Reading a minibinder's interface with DndE

The binder covers a mostly helical surface of DndE, a DNA sulfur modification protein from Methanobrevibacter, where hydrophobic side chains lie alongside acidic ones.

Target sequence: MAEGRRIYFDDEDEEKYNKLKTVKIFEKNKTNIDLFSLALIIGLKSGIRTPLGDSARGRVRESTINSSITKYLMMAIAVEEQGINVLANEDDYFKISEEYAKTGIGLLESKYVSEGSNLLDSMEMELVEFYDNKKIDQEE

Starting binder, a 72-residue design with two helices: MSKEELTEEERERREKDRERIKKLTDEIKKLAELYLEERGLDEEELEEEFERLMRRAARRIIRWILYSFLFN

All structures and binding changes here are computed from modelled interfaces, not measured. Each trial mutates the parent sequence, meaning the best design so far. Numbered positions belong to the binder; residues written like I84 belong to the target unless marked otherwise.

Trial 1. Q: The mutations are M to Q at position 1 (loop), and M to L at 54 and R to Y at 60 (helix 2). Only position 54 has steady contacts, with M75 and A76. What is the verdict? A: Predicted binding is much stronger, and this becomes the parent sequence. Leucine keeps both partners, tyrosine grazes I136, and binder F50 gains M75. Leucine may fit this hydrophobic patch more snugly, but no mutation is isolated.

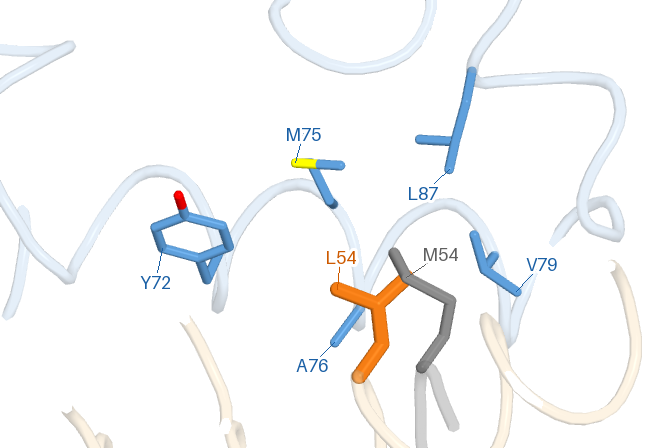
M to L at position 54 near target M75 and A76, with the old side chain gray, the new one orange and target residues blue. In every panel, a dashed line is a polar contact in that particular model; the discussion ignores those that don't recur across predictions.

Trial 2. Q: Take L to K at position 34 (helix 1), with L to I at 53, L to M at 54 and Y to R at 60 (helix 2). Position 54 touches M75 and A76, 60 grazes I136, and the others lack steady contacts. How would this fare? A: Likely far worse. Methionine keeps its partners, but arginine leaves I136 and binder F50 loses M75. Undoing the earlier mutations at 54 and 60 may be the cause.

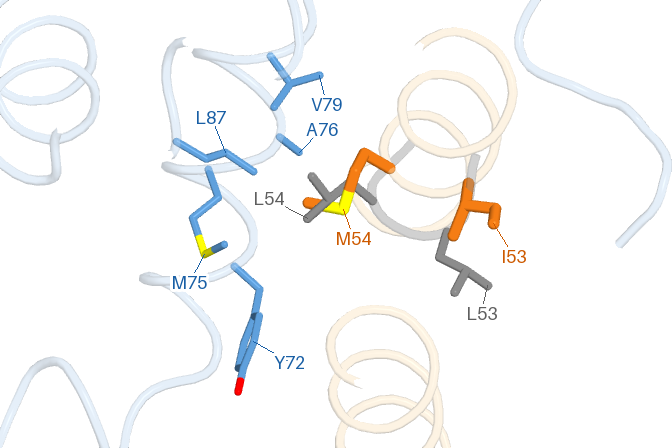
L to M at position 54 and L to I at 53, with target M75, A76 and V79.

Trial 3. Q: Helix 2 takes E to R at positions 47 and 51, R to K at 59 and F to L at 69. The glutamates touch I84 (51 also V79), arginine touches I136, and phenylalanine meets F26, D34, L35 and L38. What is the impact? A: Computed binding drops sharply. Position 51 loosens and 69 keeps only L38, suggesting that leucine underfills the ring's space.

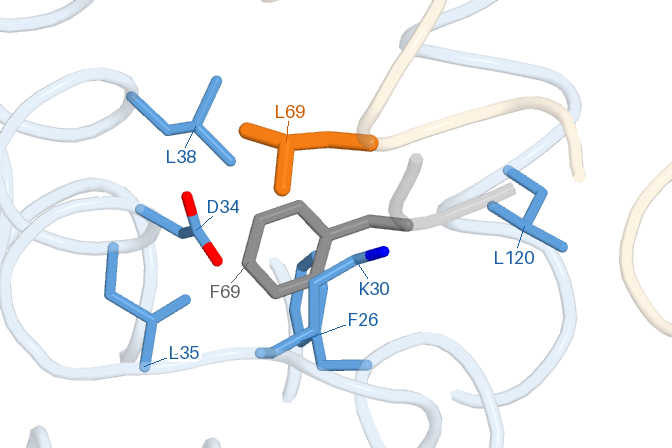
F to L at position 69, with target F26, D34, L35 and L38.

Trial 4. Q: Helix 2 takes R to K at position 52, which has no steady partner, and R to L at 59, which lies against I136. Does variant or parent bind more strongly? A: They are predicted to be about equal, so the parent stays. Leucine also rests on I136, so this contact probably needs no charge.

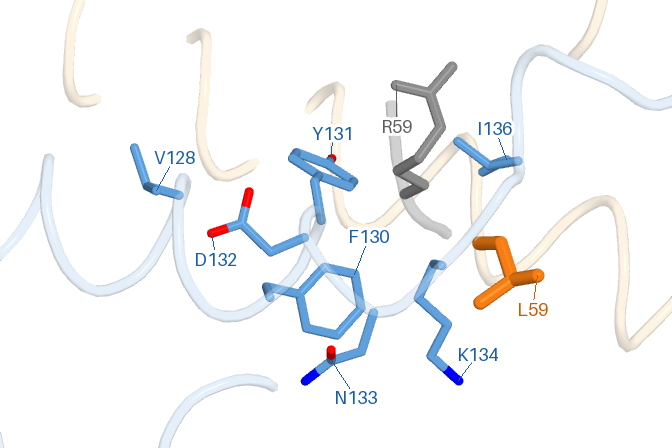
R to L at position 59, with target N133 and I136.

Trial 5. Q: Helix 2 takes E to K at position 47, L to Y at 54 and I to K at 65. These touch I84, the M75 and A76 pair, and the S37 and I41 pair, respectively. Does binding rise? A: No, predicted binding falls steeply, and the binder cannot be placed reliably. A charge against I41 or crowding at 54 could be responsible.

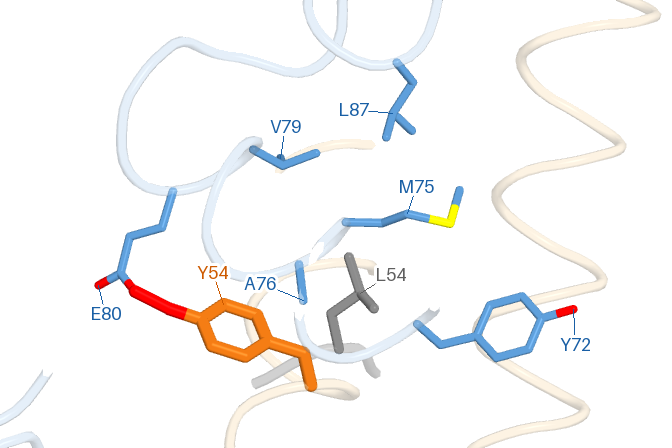
L to Y at position 54, with target M75 and A76.

Trial 6. Q: The mutation is E to L at position 47 (helix 2), where glutamate rests on I84. What happens to binding? A: It likely goes up, and this becomes the parent sequence. Leucine keeps I84, and binder R63 gains I136. A hydrocarbon side chain presumably suits isoleucine better than a carboxylate, which prefers water.

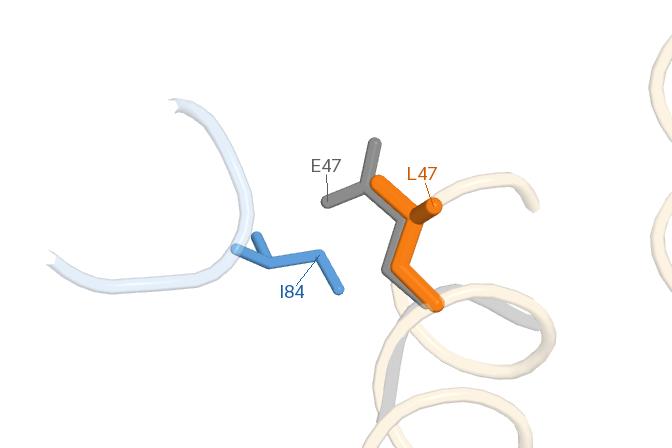
E to L at position 47 beside target I84, with the old binder laid onto the new pose.

Trial 7. Q: What is the verdict on R to G at position 63 (helix 2), where arginine forms salt bridges with D132 and D137 and touches I136? A: Predicted binding is much weaker. Glycine only brushes L127 and F130. Losing the charge pairing probably matters, and glycine may also loosen the helix.

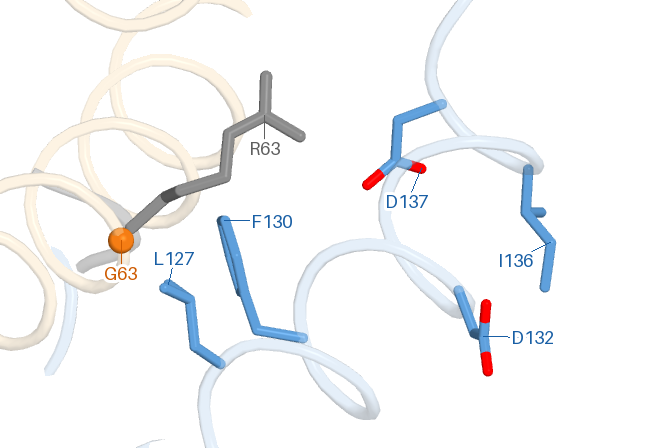
R to G at position 63, with target D132, I136 and D137.

Trial 8. Q: Take K to E at position 3 (loop), which grazes L120 and D121, and I to T at 65 (helix 2), which lies on S37 and I41. How would this fare? A: Likely far worse. Position 3 loses contact, and binder R63 loses I136 and D137. Threonine keeps both partners but, being smaller and more polar, may cover I41 poorly.

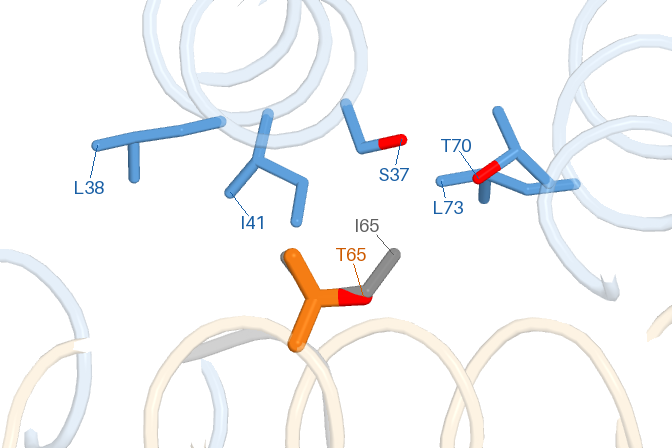
I to T at position 65, with target S37 and I41.

Trial 9. Q: Helix 2 takes F to L at position 50, which touches M75, I84 and L87, and L to F at 70, which touches L120, M123 and E124. What is the impact? A: Computed binding increases, giving a new parent sequence. Position 50 gives up M75, position 70 adds L127, and binder Y35 hydrogen-bonds to N85. The ring may fill its hydrophobic site better, though either mutation could contribute.

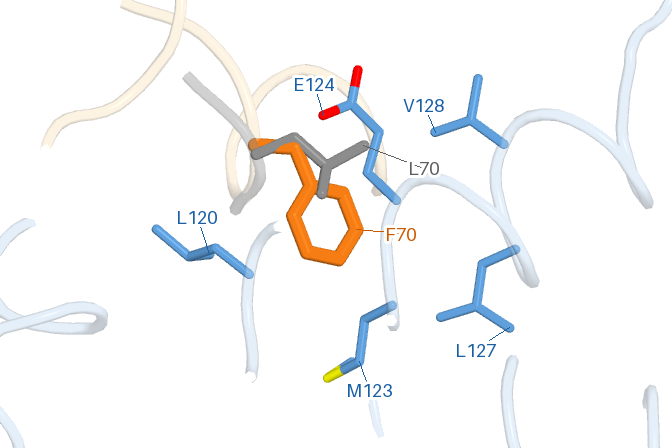
L to F at position 70, with target L120, M123, E124 and L127.

Trial 10. Q: Take Q to N at position 1 (loop), with E to L at 51, F to Q at 69 and F to L at 70 (helix 2). Position 1 skims the L120 area, 51 touches V79 and I84, and the rings cover the F26 and L127 patches. Which binds more strongly? A: The parent, by a wide predicted margin. Glutamine hydrogen-bonds to N29 but loses F26, D34 and L35; 70 loses L127 and 51 loses I84. The polar bond probably cannot repay the lost packing.

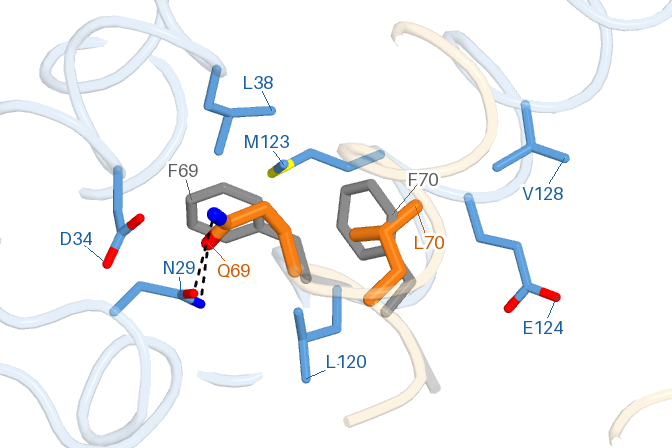
F to Q at position 69 and F to L at 70, with target N29, L38, L120 and M123.

Trial 11. Q: Helix 2 takes E to L at position 51, R to K at 55, I to A at 62 and S to E at 68. Position 51 touches V79 and I84, 55 pairs with E80, 62 meets I41, L73 and Y131, and 68 makes a backbone hydrogen bond with N29. Does binding rise? A: No, it is predicted to be far weaker, with no dependable pose. Alanine plausibly leaves a hydrophobic cavity, though the cause is not isolated.

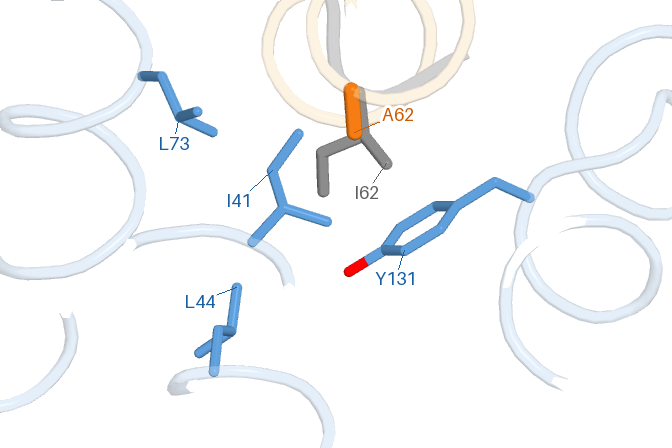
I to A at position 62, with target I41, L73 and Y131.

Trial 12. Q: Take T to W at position 25 (helix 1), with R to Y at 55, R to H at 59 and Y to V at 60 (helix 2). Position 25 touches Y72, 55 pairs with E80, 59 and 60 meet I136, and 60 hydrogen-bonds to E140. What happens to binding? A: It likely plunges, and the pose is uncertain. Tryptophan may be too large, and tyrosine cannot form the E80 salt bridge.

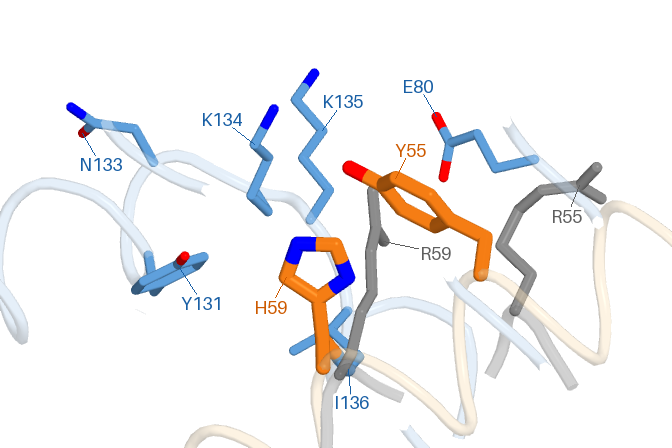
R to H at position 59 and R to Y at 55, with target E80, N133 and I136.

Trial 13. Q: What is the verdict on K to Y at position 29 (helix 1), where lysine just reaches Y72? A: Predicted binding is much weaker. Tyrosine also only brushes Y72, while binder R20 loses E140 and binder R56 loses I136 and E139. The local contacts do not explain the drop.

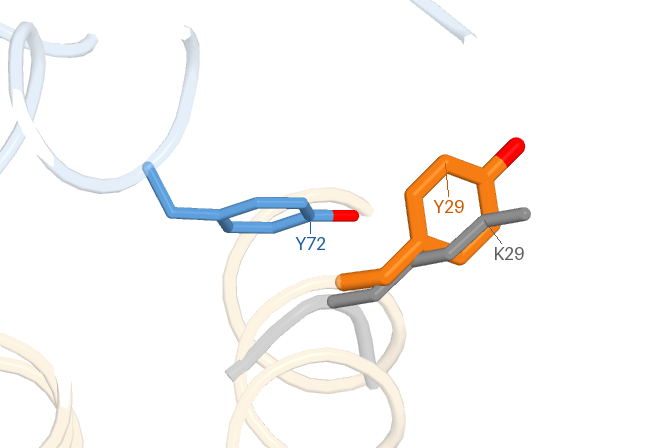
K to Y at position 29 beside target Y72.

Trial 14. Q: Take I to W at position 21 and Y to F at 35 (helix 1), with R to Q at 63 and Y to M at 67 (helix 2). Their partners are I69, N85, D137 and V128, respectively. How would this fare? A: Likely far worse. All those contacts go, although position 35 finds L87. Glutamine, like glycine, cannot form a salt bridge, which fits a need for charge at 63.

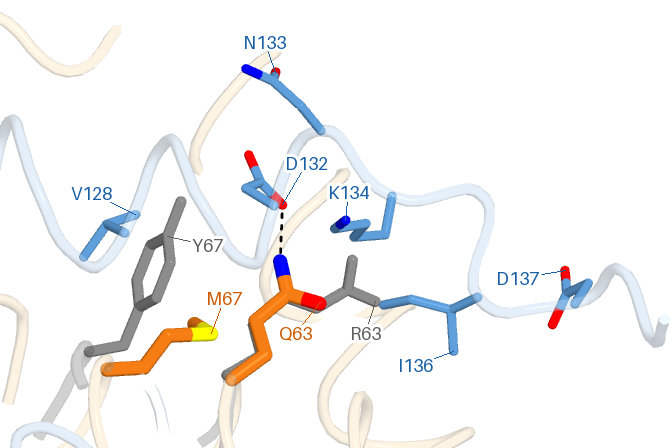
R to Q at position 63 and Y to M at 67, with target V128, D132 and D137.

Trial 15. Q: Take K to R at position 16 (helix 1), with R to K at 55 and F to M at 69 (helix 2). Position 16 lacks steady contacts, 55 pairs with E80, and 69 meets F26, N29, D34, L35 and L38. What is the impact? A: Computed binding decreases. Lysine barely reaches E80, and methionine trades N29 and L35 for K30. A flexible chain may replace the flat ring imperfectly.

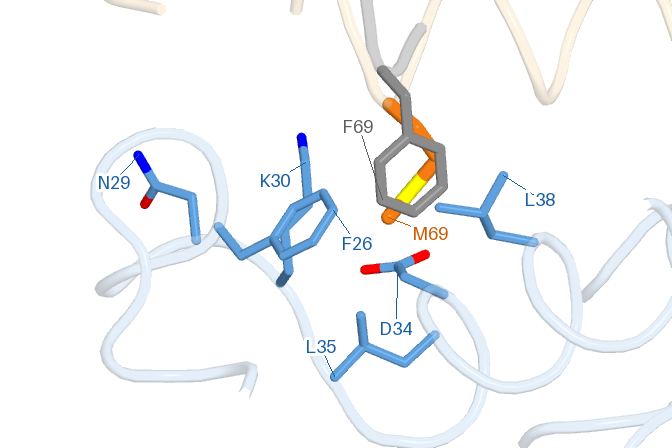
F to M at position 69, with target F26, K30, L35 and L38.

Trial 16. Q: Take S to E at position 2 (loop), T to I at 25 and A to M at 32 (helix 1), and R to K at 55 (helix 2). Position 2 lacks steady contacts, 25 touches Y72, 32 grazes M75, and 55 pairs with E80. Which binds more strongly? A: The variant is predicted to, and becomes the parent sequence. Isoleucine adds I69, methionine settles on M75 and L87, and lysine keeps the salt bridge. Extra hydrophobic coverage is a plausible reason.

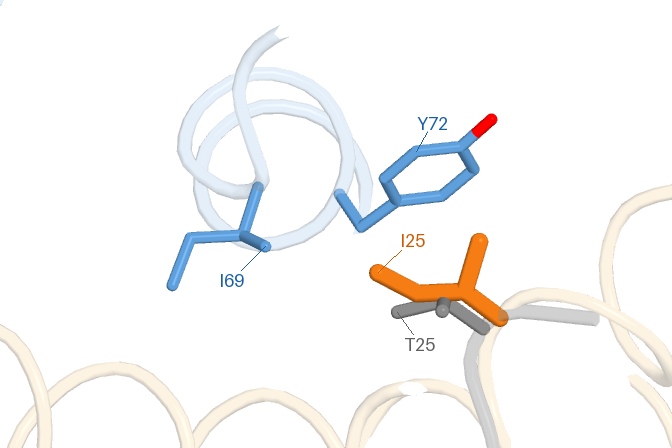
T to I at position 25, with target I69 and Y72.

Trial 17. Q: Alanine lightly touches L73 and A76 from helix 2. Does A to L at position 58 raise binding? A: No, predicted binding falls sharply. Leucine presses on A76 and E80, while binder M32 and Y35 lose L87. The added bulk probably wedges the surfaces apart.

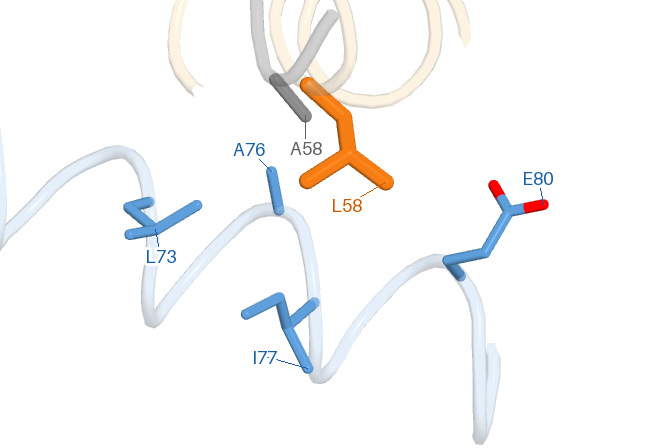
A to L at position 58, with target L73, A76 and E80.

Trial 18. Q: Take K to V at position 16 and M to F at 32 (helix 1), with L to Q at 54 and F to Q at 69 (helix 2). Position 16 pairs with E140, 32 and 54 share M75, and 69 covers the F26 patch. What happens to binding? A: It likely drops steeply, with no trustworthy pose. Polar glutamines at hydrophobic sites are reasonable suspects.

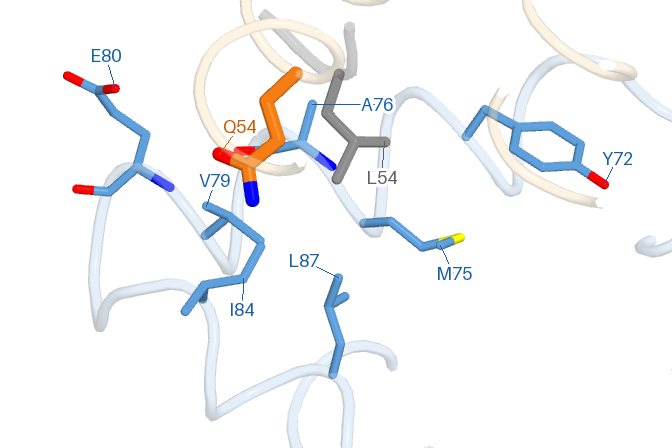
L to Q at position 54 near target M75 and A76, with the variant laid onto the earlier design's pose.

Trial 19. Q: What is the verdict on E to I at position 51 (helix 2), where glutamate touches V79? A: No real change is predicted, so the parent stays. Isoleucine adds I84, but binder F70 loses L38 and V128, perhaps cancelling the gain.

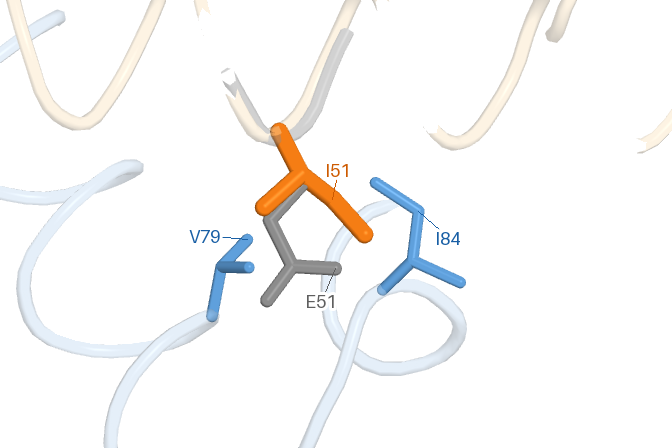
E to I at position 51, with target V79 and I84.

The best design comes from trial 16 and carries the mutations of trials 1, 6, 9 and 16. It is predicted to bind far better than the start, with a confidently modelled interface.

Final binder: QEKEELTEEERERREKDRERIKKLIDEIKKLMELYLEERGLDEEELLEELERLLKRAARYIIRWILYSFFFN

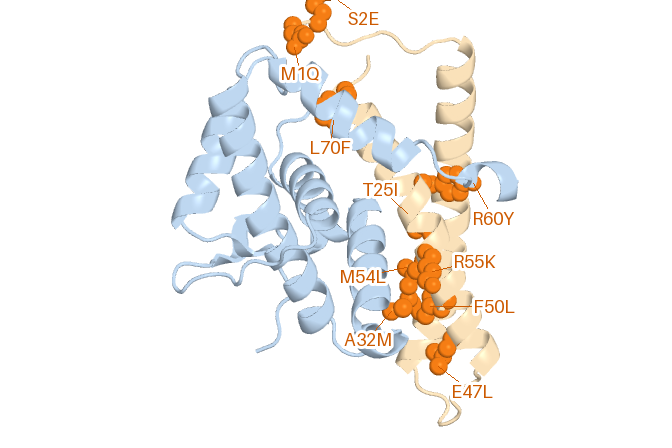
The final complex, with the target pale blue, the binder pale orange and side chains that differ from the start as orange spheres.

What does this target want? The predictions favor well-fitted hydrophobic side chains along helix 2: leucine at 47 against I84, leucines at 50 and 54 near L87 and M75, isoleucines at 62 and 65 against I41, and phenylalanines at 69 and 70 on the F26 and L127 patches. Helix 1 supports them with isoleucine at 25 and methionine at 32. For the acidic residues, the predictions favor arginine at 63 facing D132 and D137, and a positive side chain at 55 facing E80. Position 51 tolerates isoleucine and 59 tolerates leucine, without predicted gain.

The clearest things to avoid are bulk at 58, glycine at 63 and tyrosine at 29. Polar side chains at 54, 65 or 69 and a smaller one at 62 also look unfavorable. Those, like the preferences other than at 47 and 63, are inferred from mutations made in groups and are less certain.